# Designing a minibinder against a streptococcal RrF2 family regulator

The starting design is a 65-residue minibinder that lays two helices and their connecting loop against an RrF2 family transcriptional regulator from Streptococcus.

Target sequence: MNLYFNIACHVLTFLFKHRGESFSSQEIAKRLCVNPVQLRQVMRVLVKEGYVSAKKGKYGGYSAVKDSGELRLSVIFRLFRQVSLDSRIFTGQPDSNCLVARHMGAVMGSFAQAEYQQLEVFYAKYCIKHILTEILERESVNENL

Starting binder: MSPEEIAQEMLDQIEQLQKELAEAKEKLASGEEDAELSEFLIEDLQKSLKEQSKEFIAFMKENLQ

The two are predicted to dock like this:
């Protein structure tokens, strides 16, 4: 799981909870306790893909789109997987004289791909509304303890 | 954190917003990105800068006389 995937789920849950309201990026970043520069980077992607509404004007801002609660976590995970995967963490050298060094990157790359495929299947089970439900359930338990 | 350190962090945030605003204006002028999105981002950054500046002024009045 990466930071941008977490920020995206957080902001989509926030906007879904506050559907019908509009917010600036600074307002959202403060309420979410998130770095505002990273938030704006995530919002650019979400607006471009149509998962967040962005309206100009005095009463405009960012807001939830219709049916945002039905947006699957797997869709969000896939959107931000490429940003995280561009970080090279694998060792090895394809033109090395060493057998292990020649092949290690490709082998570990195939394991990483299989792992991400399984995570995508896992996240397909959940929507934004399920995150909100879980938050509300945890709040209810804390109040009764 | 001291009031002076908090004030400096607020000023750093304002400076960062000013930098992002300048970058967004350059992207609009170059046509690198969709114009409607760029114009929204400029407006969002301008609103954010206004809000952060008001918070900074309020903090200074409360903590530095």
């Amino acid at each position: 799981m990466n930071l941008y995937f977490n920020i995206a789920c957080h902001v989509l849950t926030f906007l879904f909870k506050h559907r019908g309201e509009s917010f600036s990026s600074q307002e959202i970043a403060k309420r979410l306790c998130v770095n505002p520069v990273q938030l704006r980077q995530v919002m650019r992607v979400l607006v471009k893909e149509g998962y967040v509404s962005a309206k100009k004007g005095k009463y405009g801002g960012y807001s939830a789109v219709k049916d945002s609660g039905e947006l699957r976590l797997s869709v969000i995970f896939r959107l931000f997987r490429q940003v995280s995967l561009d970080s090279r963490i694998f060792t090895g050298q394809p033109d090395s004289n060493c057998l292990v060094a020649r092949h290690m990157g490709a082998v570990m790359g195939s394991f990483a791909q299989a792992e991400y495929q399984q995570l995508e299947v896992f996240y397909a089970k959940y929507c934004i509304k399920h995150i909100l439900t879980e938050i509300l359930e945890r709040e209810s338990v804390n109040e009764n303890l | 954190m001291s009031p002076e350190e908090i004030a400096q962090e607020m000023l750093d945030q304002i400076e960062q917003l000013q930098k992002e605003l300048a970058e967004a204006k350059e992207k609009l002028a170059s046509g690198e990105e969709d114009a409607e999105l760029s114009e929204f981002l400029i407006e969002d950054l301008q609103k954010s800068l206004k809000e952060q500046s008001k918070e900074f002024i309020a903090f200074m009045k409360e903590n530095l006389q």

On the binder's first helix, Gln16 rests on target Val37, Glu20 forms a salt bridge with target Arg40, and Lys27 lies near target Arg44, which pairs with Glu33 in the binder's loop. The second helix runs past the target's Val47, its Ala54 to Gly57 stretch, Gly61 and Tyr62, and on to Ser24, Ser25, Gln26 and Lys30.

All structures and outcomes here are computed predictions, not measurements. Each round mutates the best design so far, called the incumbent, and is compared with it.

## Round 1: Glu20Lys

Of the incumbent and the Glu20Lys variant, the better predicted binder is the incumbent, by a wide margin. Binder Glu20 forms a salt bridge with target Arg40, and with lysine there the binder cannot be placed reliably. The charge reversal probably turns an attraction into a repulsion.

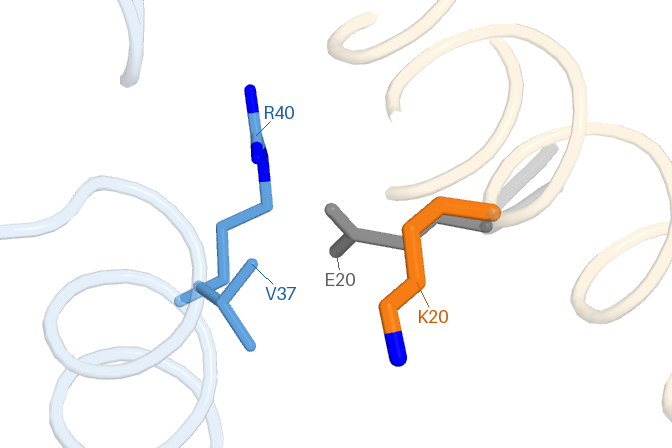
Glu20Lys near target Val37 and Arg40, with the old side chain in gray, the new one in orange and target residues in blue. These views use one predicted model apiece and draw its polar contacts as dashes; the discussion ignores those that don't recur across predictions.

## Round 2: Glu51Gly

With Glu51Gly, the modelled binder performs like the incumbent, which stays. Binder Glu51 hydrogen-bonds to target Ser24 but also sits near the negative target Glu27. Glycine gives up both, so the lost bond and the relieved repulsion may cancel. Elsewhere, binder Glu20 picks up contact with target Val37.

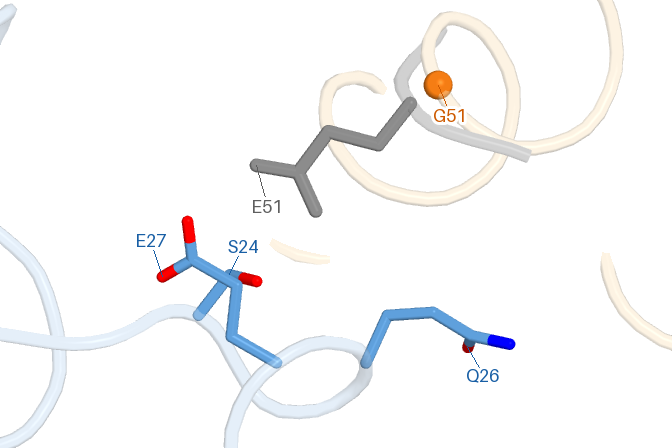
Glu51Gly beside target Ser24, Gln26 and Glu27.

## Round 3: Lys27Arg

Lys27Arg brings a predicted gain in affinity and becomes the incumbent. The binder's arginine is still a positive charge near target Arg44, but unlike lysine it packs against that residue. Flat guanidinium groups can stack despite their shared charge, which may explain the gain. Binder Leu41 also comes against target Arg44 and binder Glu20 against target Val37, while binder Gln52 loses its hydrogen bond to target Lys30.

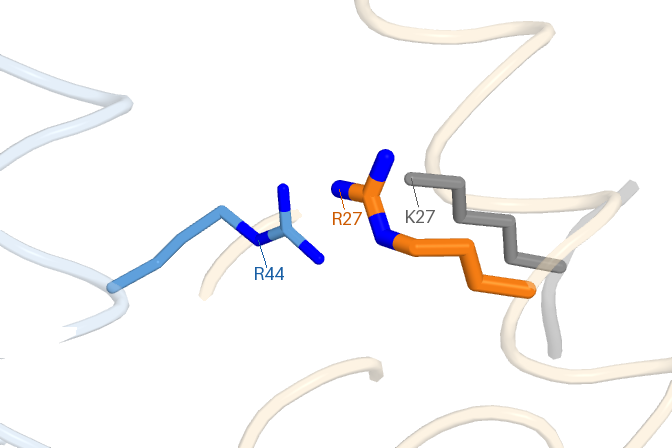
Lys27Arg next to target Arg44.

## Round 4: Ser48Ala/Glu55Asp

The Ser48Ala/Glu55Asp variant is predicted to bind more tightly than the incumbent, and both mutations are carried forward. Binder residue 48 rests on target Gln26 as either serine or alanine. Binder Glu55, paired with target Lys30 in the starting design, has no stable contact by now, and neither does aspartate. Binder Gln52 loses its hydrogen bond to target Gln26.

These contacts do not explain the gain. Alanine's preference for helices could help, but neither mutation is tested alone.

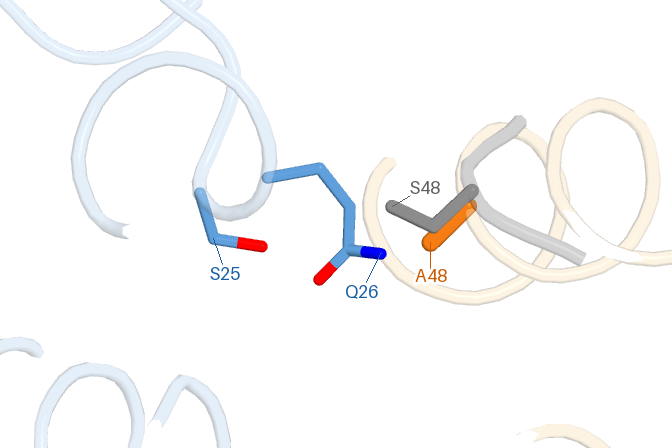
Ser48Ala beside target Ser25 and Gln26.

## Round 5: Glu39Val/Asp44Glu

Between Glu39Val/Asp44Glu and the incumbent, the prediction strongly favors the incumbent. Valine at binder position 39 only grazes target Lys56, where glutamate packs and forms a salt bridge. Binder Glu44 keeps aspartate's hydrogen bonds to target Ser25 and adds one to target Tyr62, but its packing moves from the serine to the tyrosine. Binder Glu43 also loses its hold on target Lys56 and Gly57.

The missing salt bridge, a poorer fit of the longer acid, or both could be responsible.

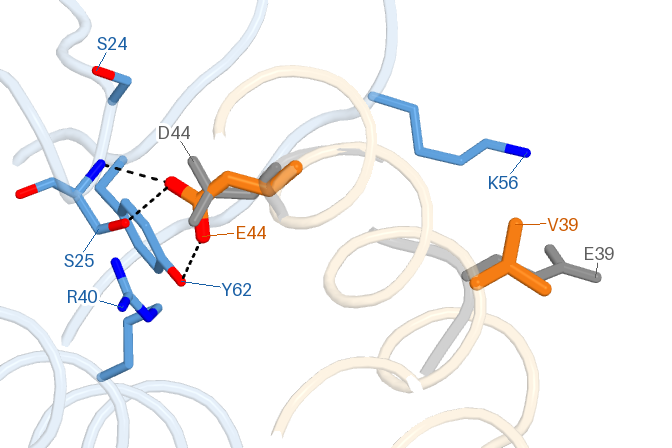
Glu39Val/Asp44Glu with target Ser24, Ser25, Arg40, Lys56 and Tyr62.

## Round 6: Leu49Ile

In the model, the Leu49Ile binder performs much as the incumbent does, and the mutation is not kept. Neither side chain stays in contact with the target, so this conservative swap probably goes unfelt at the interface.

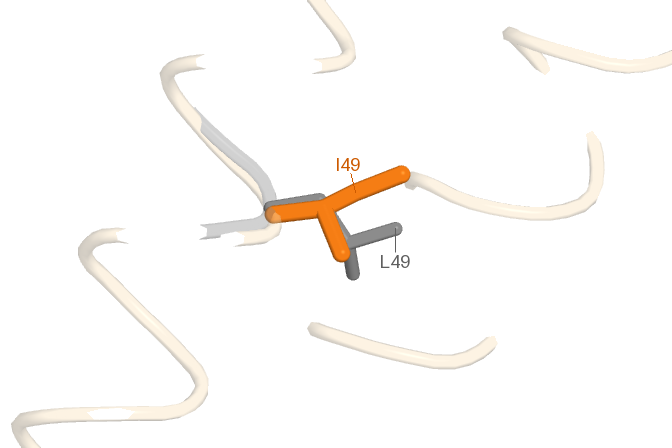
Leu49Ile, with no target residue close enough to draw.

## Round 7: Glu15Arg

Glu15Arg makes no real difference to predicted affinity, and the incumbent stays. Binder position 15 has no lasting target contact with either charge. A reversal that is so costly at binder Glu20 seems harmless where there is no partner.

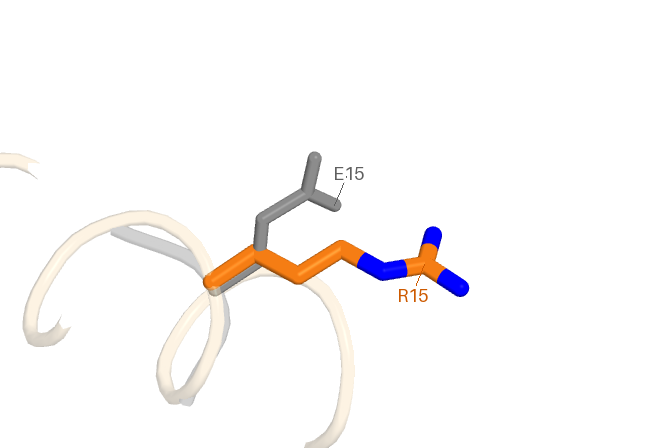
Glu15Arg, with no target residue within drawing range.

## Round 8: Leu41Arg

The Leu41Arg variant is expected to bind more loosely than the incumbent. Binder Leu41 offers target Arg44 an uncharged surface. Arginine still packs there but adds another positive charge, and repulsion is the likely cost. What suits binder position 27 does not transfer, perhaps because that position is positive to begin with.

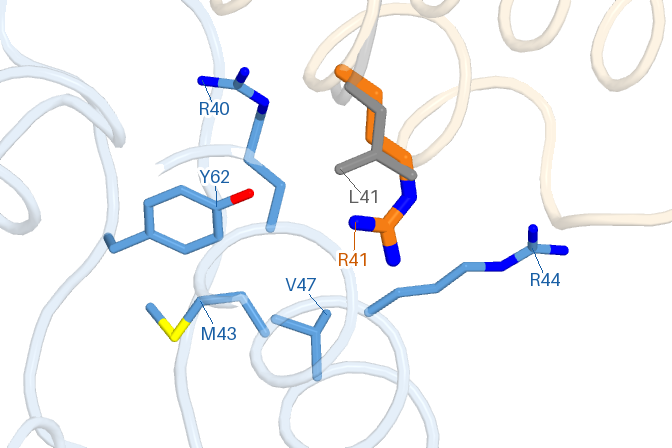
Leu41Arg among target Arg40, Met43, Arg44, Val47 and Tyr62.

## Round 9: Glu20Lys/Arg27Ala

Of the incumbent and the Glu20Lys/Arg27Ala variant, the incumbent is by far the better predicted binder. The mutations remove the binder's salt bridge to target Arg40 and the side chain lying against target Arg44, and no dependable pose emerges. Glu20Lys does this by itself in round 1, so the result says little about alanine at binder position 27.

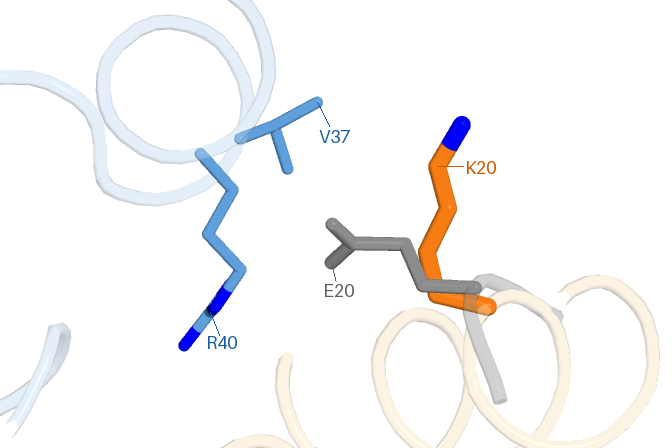
Glu20Lys near target Val37 and Arg40.

## Round 10: Glu33Tyr

With Glu33Tyr, the modelled binder underperforms the incumbent. The binder's loop trades its salt bridge to target Arg44 for an aromatic ring lying against target Arg44 and Lys48. The packing apparently cannot replace the charge pair, possibly because the acid also offsets binder Arg27.

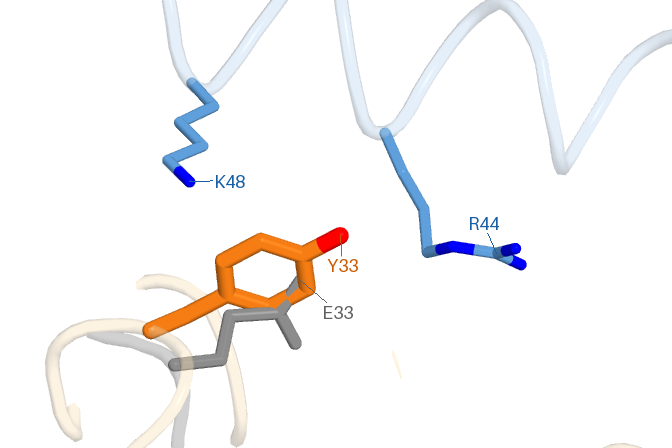
Glu33Tyr beside target Arg44 and Lys48.

## Round 11: Phe40Gln/Leu45Asn

Phe40Gln/Leu45Asn brings a large predicted loss in affinity. Binder Phe40 spans target Ala54, Lys55, Lys56, Gly61 and Tyr62. Glutamine hydrogen-bonds to the backbone of target Ala54 but no longer reaches Gly61 or Tyr62. Binder Asn45 only skims target Arg40, on which leucine packs. Elsewhere, binder Asp44 gains packing and a hydrogen bond with target Tyr62, and binder Glu20 leaves target Val37.

The new hydrogen bonds seem a poor exchange for hydrophobic packing, though the loss cannot be divided between the mutations.

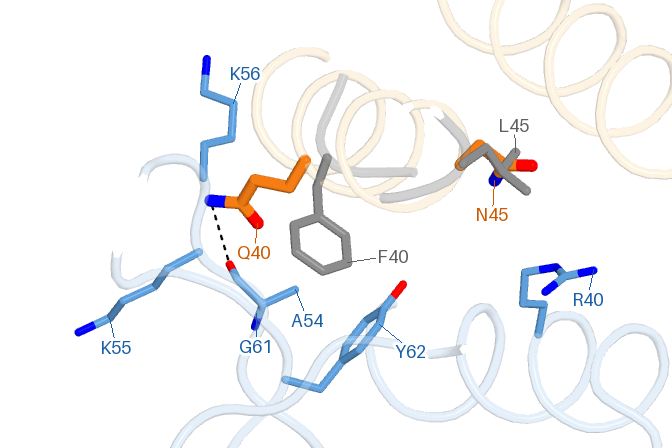
Phe40Gln/Leu45Asn with target Arg40, Ala54, Lys55, Lys56, Gly61 and Tyr62.

## Round 12: Phe40Leu/Leu41Ile

The Phe40Leu/Leu41Ile variant is predicted to bind less tightly than the incumbent. Binder Leu40 covers target Ala54 to Lys56 but, like glutamine, misses Gly61 and Tyr62. Binder Ile41 still rests on target Arg44. Added packing of binder Glu33 on target Arg44 and binder Asp44 on target Tyr62 does not make up the difference.

This suggests that the ring's reach matters as well as its hydrophobicity, although isoleucine may share the blame.

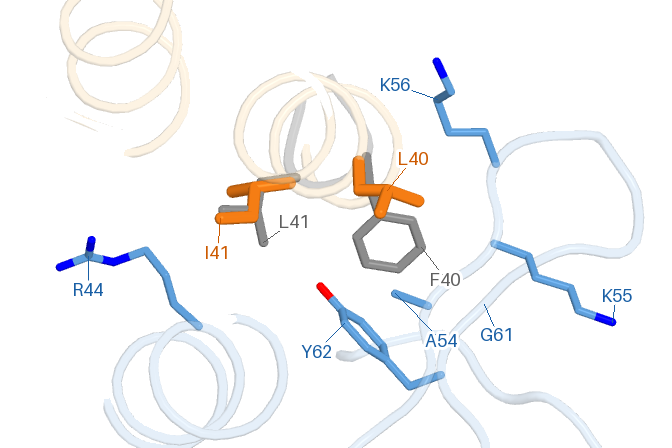
Phe40Leu/Leu41Ile with target Arg44, Ala54, Lys55, Lys56, Gly61 and Tyr62.

## Round 13: Glu39Ile/Phe40Glu

Between Glu39Ile/Phe40Glu and the incumbent, the incumbent is predicted to bind far better. The variant has no reliable placement. It removes the acid paired with target Lys56 and puts a charge where the binder's ring lies, and either change could contribute.

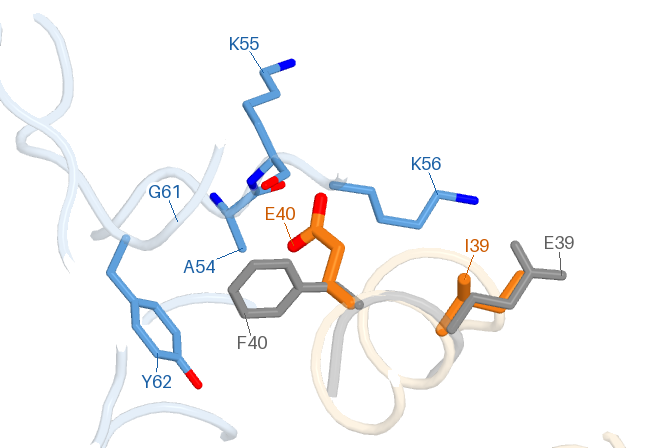
Glu39Ile/Phe40Glu laid onto the earlier design's pose, near target Ala54, Lys55, Lys56, Gly61 and Tyr62.

## Round 14: Gln52Ser

With Gln52Ser, the modelled binder matches the incumbent, which is retained. Binder Gln52 has already lost its hydrogen bonds and only brushes target Gln26. Serine does the same, so there is probably little to lose.

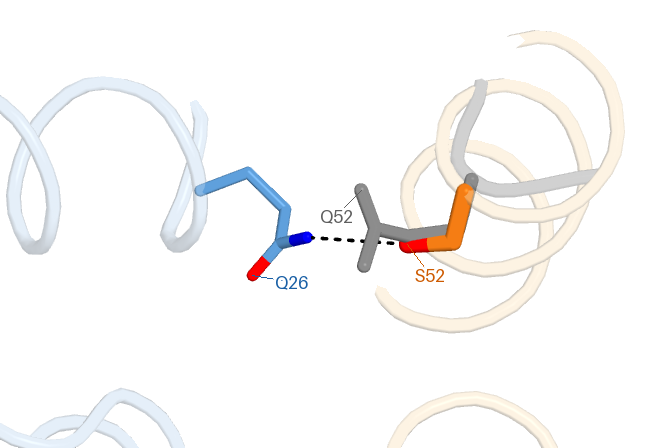
Gln52Ser near target Gln26.

## Round 15: Asp44Leu

Asp44Leu causes a steep drop in predicted affinity, and the model finds no convincing pose. Binder Asp44 packs on target Ser25 and hydrogen-bonds to both its side chain and its backbone. Leucine cannot make these bonds and would probably leave polar groups covered without a partner. Together with round 5, this suggests a site suited to a short hydrogen-bond acceptor.

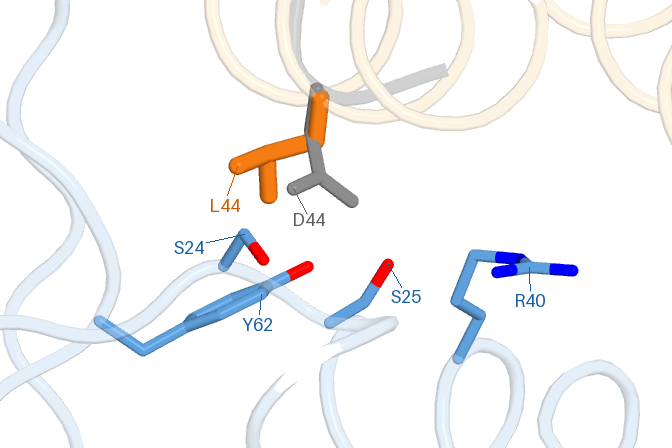
Asp44Leu laid onto the earlier design's pose, near target Ser24, Ser25, Arg40 and Tyr62.

## Round 16: Glu43Met

The Glu43Met variant is predicted to be on par with the incumbent and is not adopted. Methionine keeps the binder's packing on target Lys56 but drops the hydrogen bond to the backbone of target Gly57. That bond appears dispensable, at least when a long side chain still lies along the lysine.

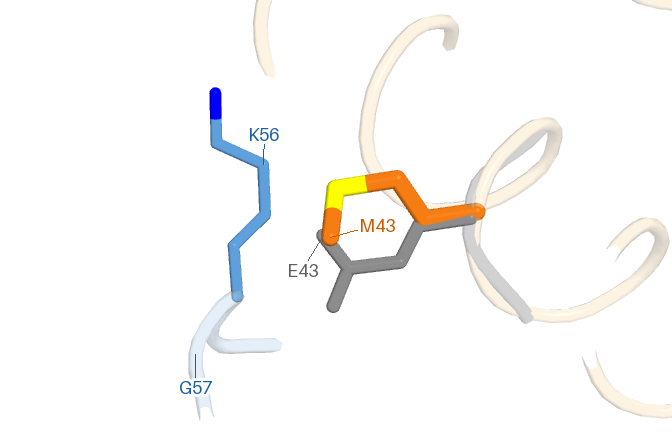
Glu43Met beside target Lys56 and Gly57.

## Round 17: Arg27Met/Glu39Phe

Of the incumbent and the Arg27Met/Glu39Phe variant, the better predicted binder is the incumbent. Binder Met27 packs on target Arg44 without the like charge, while binder Phe39 packs on target Lys56 without the salt bridge. Every variant lacking binder Glu39 fares worse, which points to that charge pair, but each also carries a second mutation.

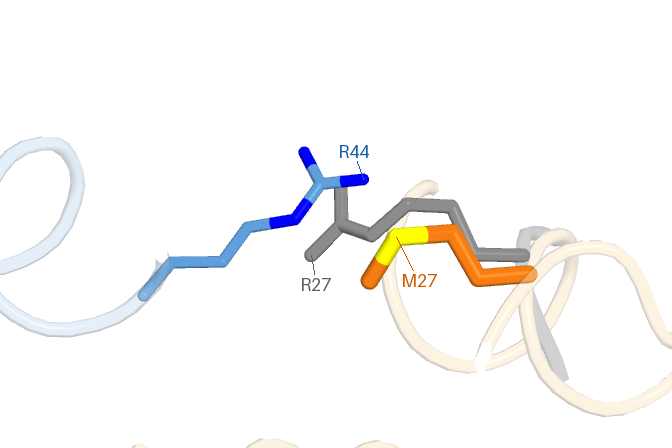
Arg27Met next to target Arg44.

## The final design

The best design overall comes from round 4. It carries Lys27Arg/Ser48Ala/Glu55Asp, has a confidently modelled interface and is predicted to bind better than the starting design.

Final binder: MSPEEIAQEMLDQIEQLQKELAEAKERLASGEEDAELSEFLIEDLQKALKEQSKDFIAFMKENLQ

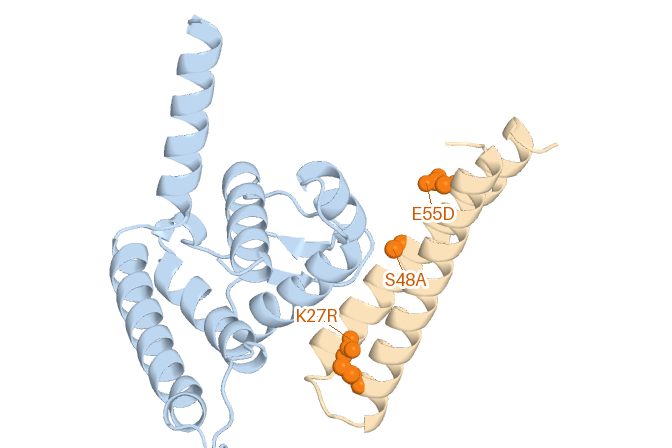
The final complex, with the target in pale blue, the binder in pale orange and side chains that differ from the start as orange spheres.

## What this target wants from a binder

The predictions favor acids facing the target's basic residues: binder Glu20 for Arg40, Glu33 for Arg44 and, less certainly, Glu39 for Lys56. They also favor aspartate at binder position 44, hydrogen-bonded to target Ser25. Phenylalanine looks best at binder position 40, where it reaches target Gly61 and Tyr62, though its replacements are only tested alongside other mutations.

Around target Arg44, the models prefer arginine to lysine at binder position 27, and leucine to arginine at 41. Binder Leu45 against target Arg40 may also contribute. Ala48 and Asp55 help the binder as a pair, for unclear reasons, while its positions 15, 43, 49, 51 and 52 tolerate the substitutions tried.

The predictions argue against positive charge at binder positions 20 and 41, replacing the salt-bridging acids with uncharged side chains, shrinking the ring at 40, and putting a hydrophobic residue at 44.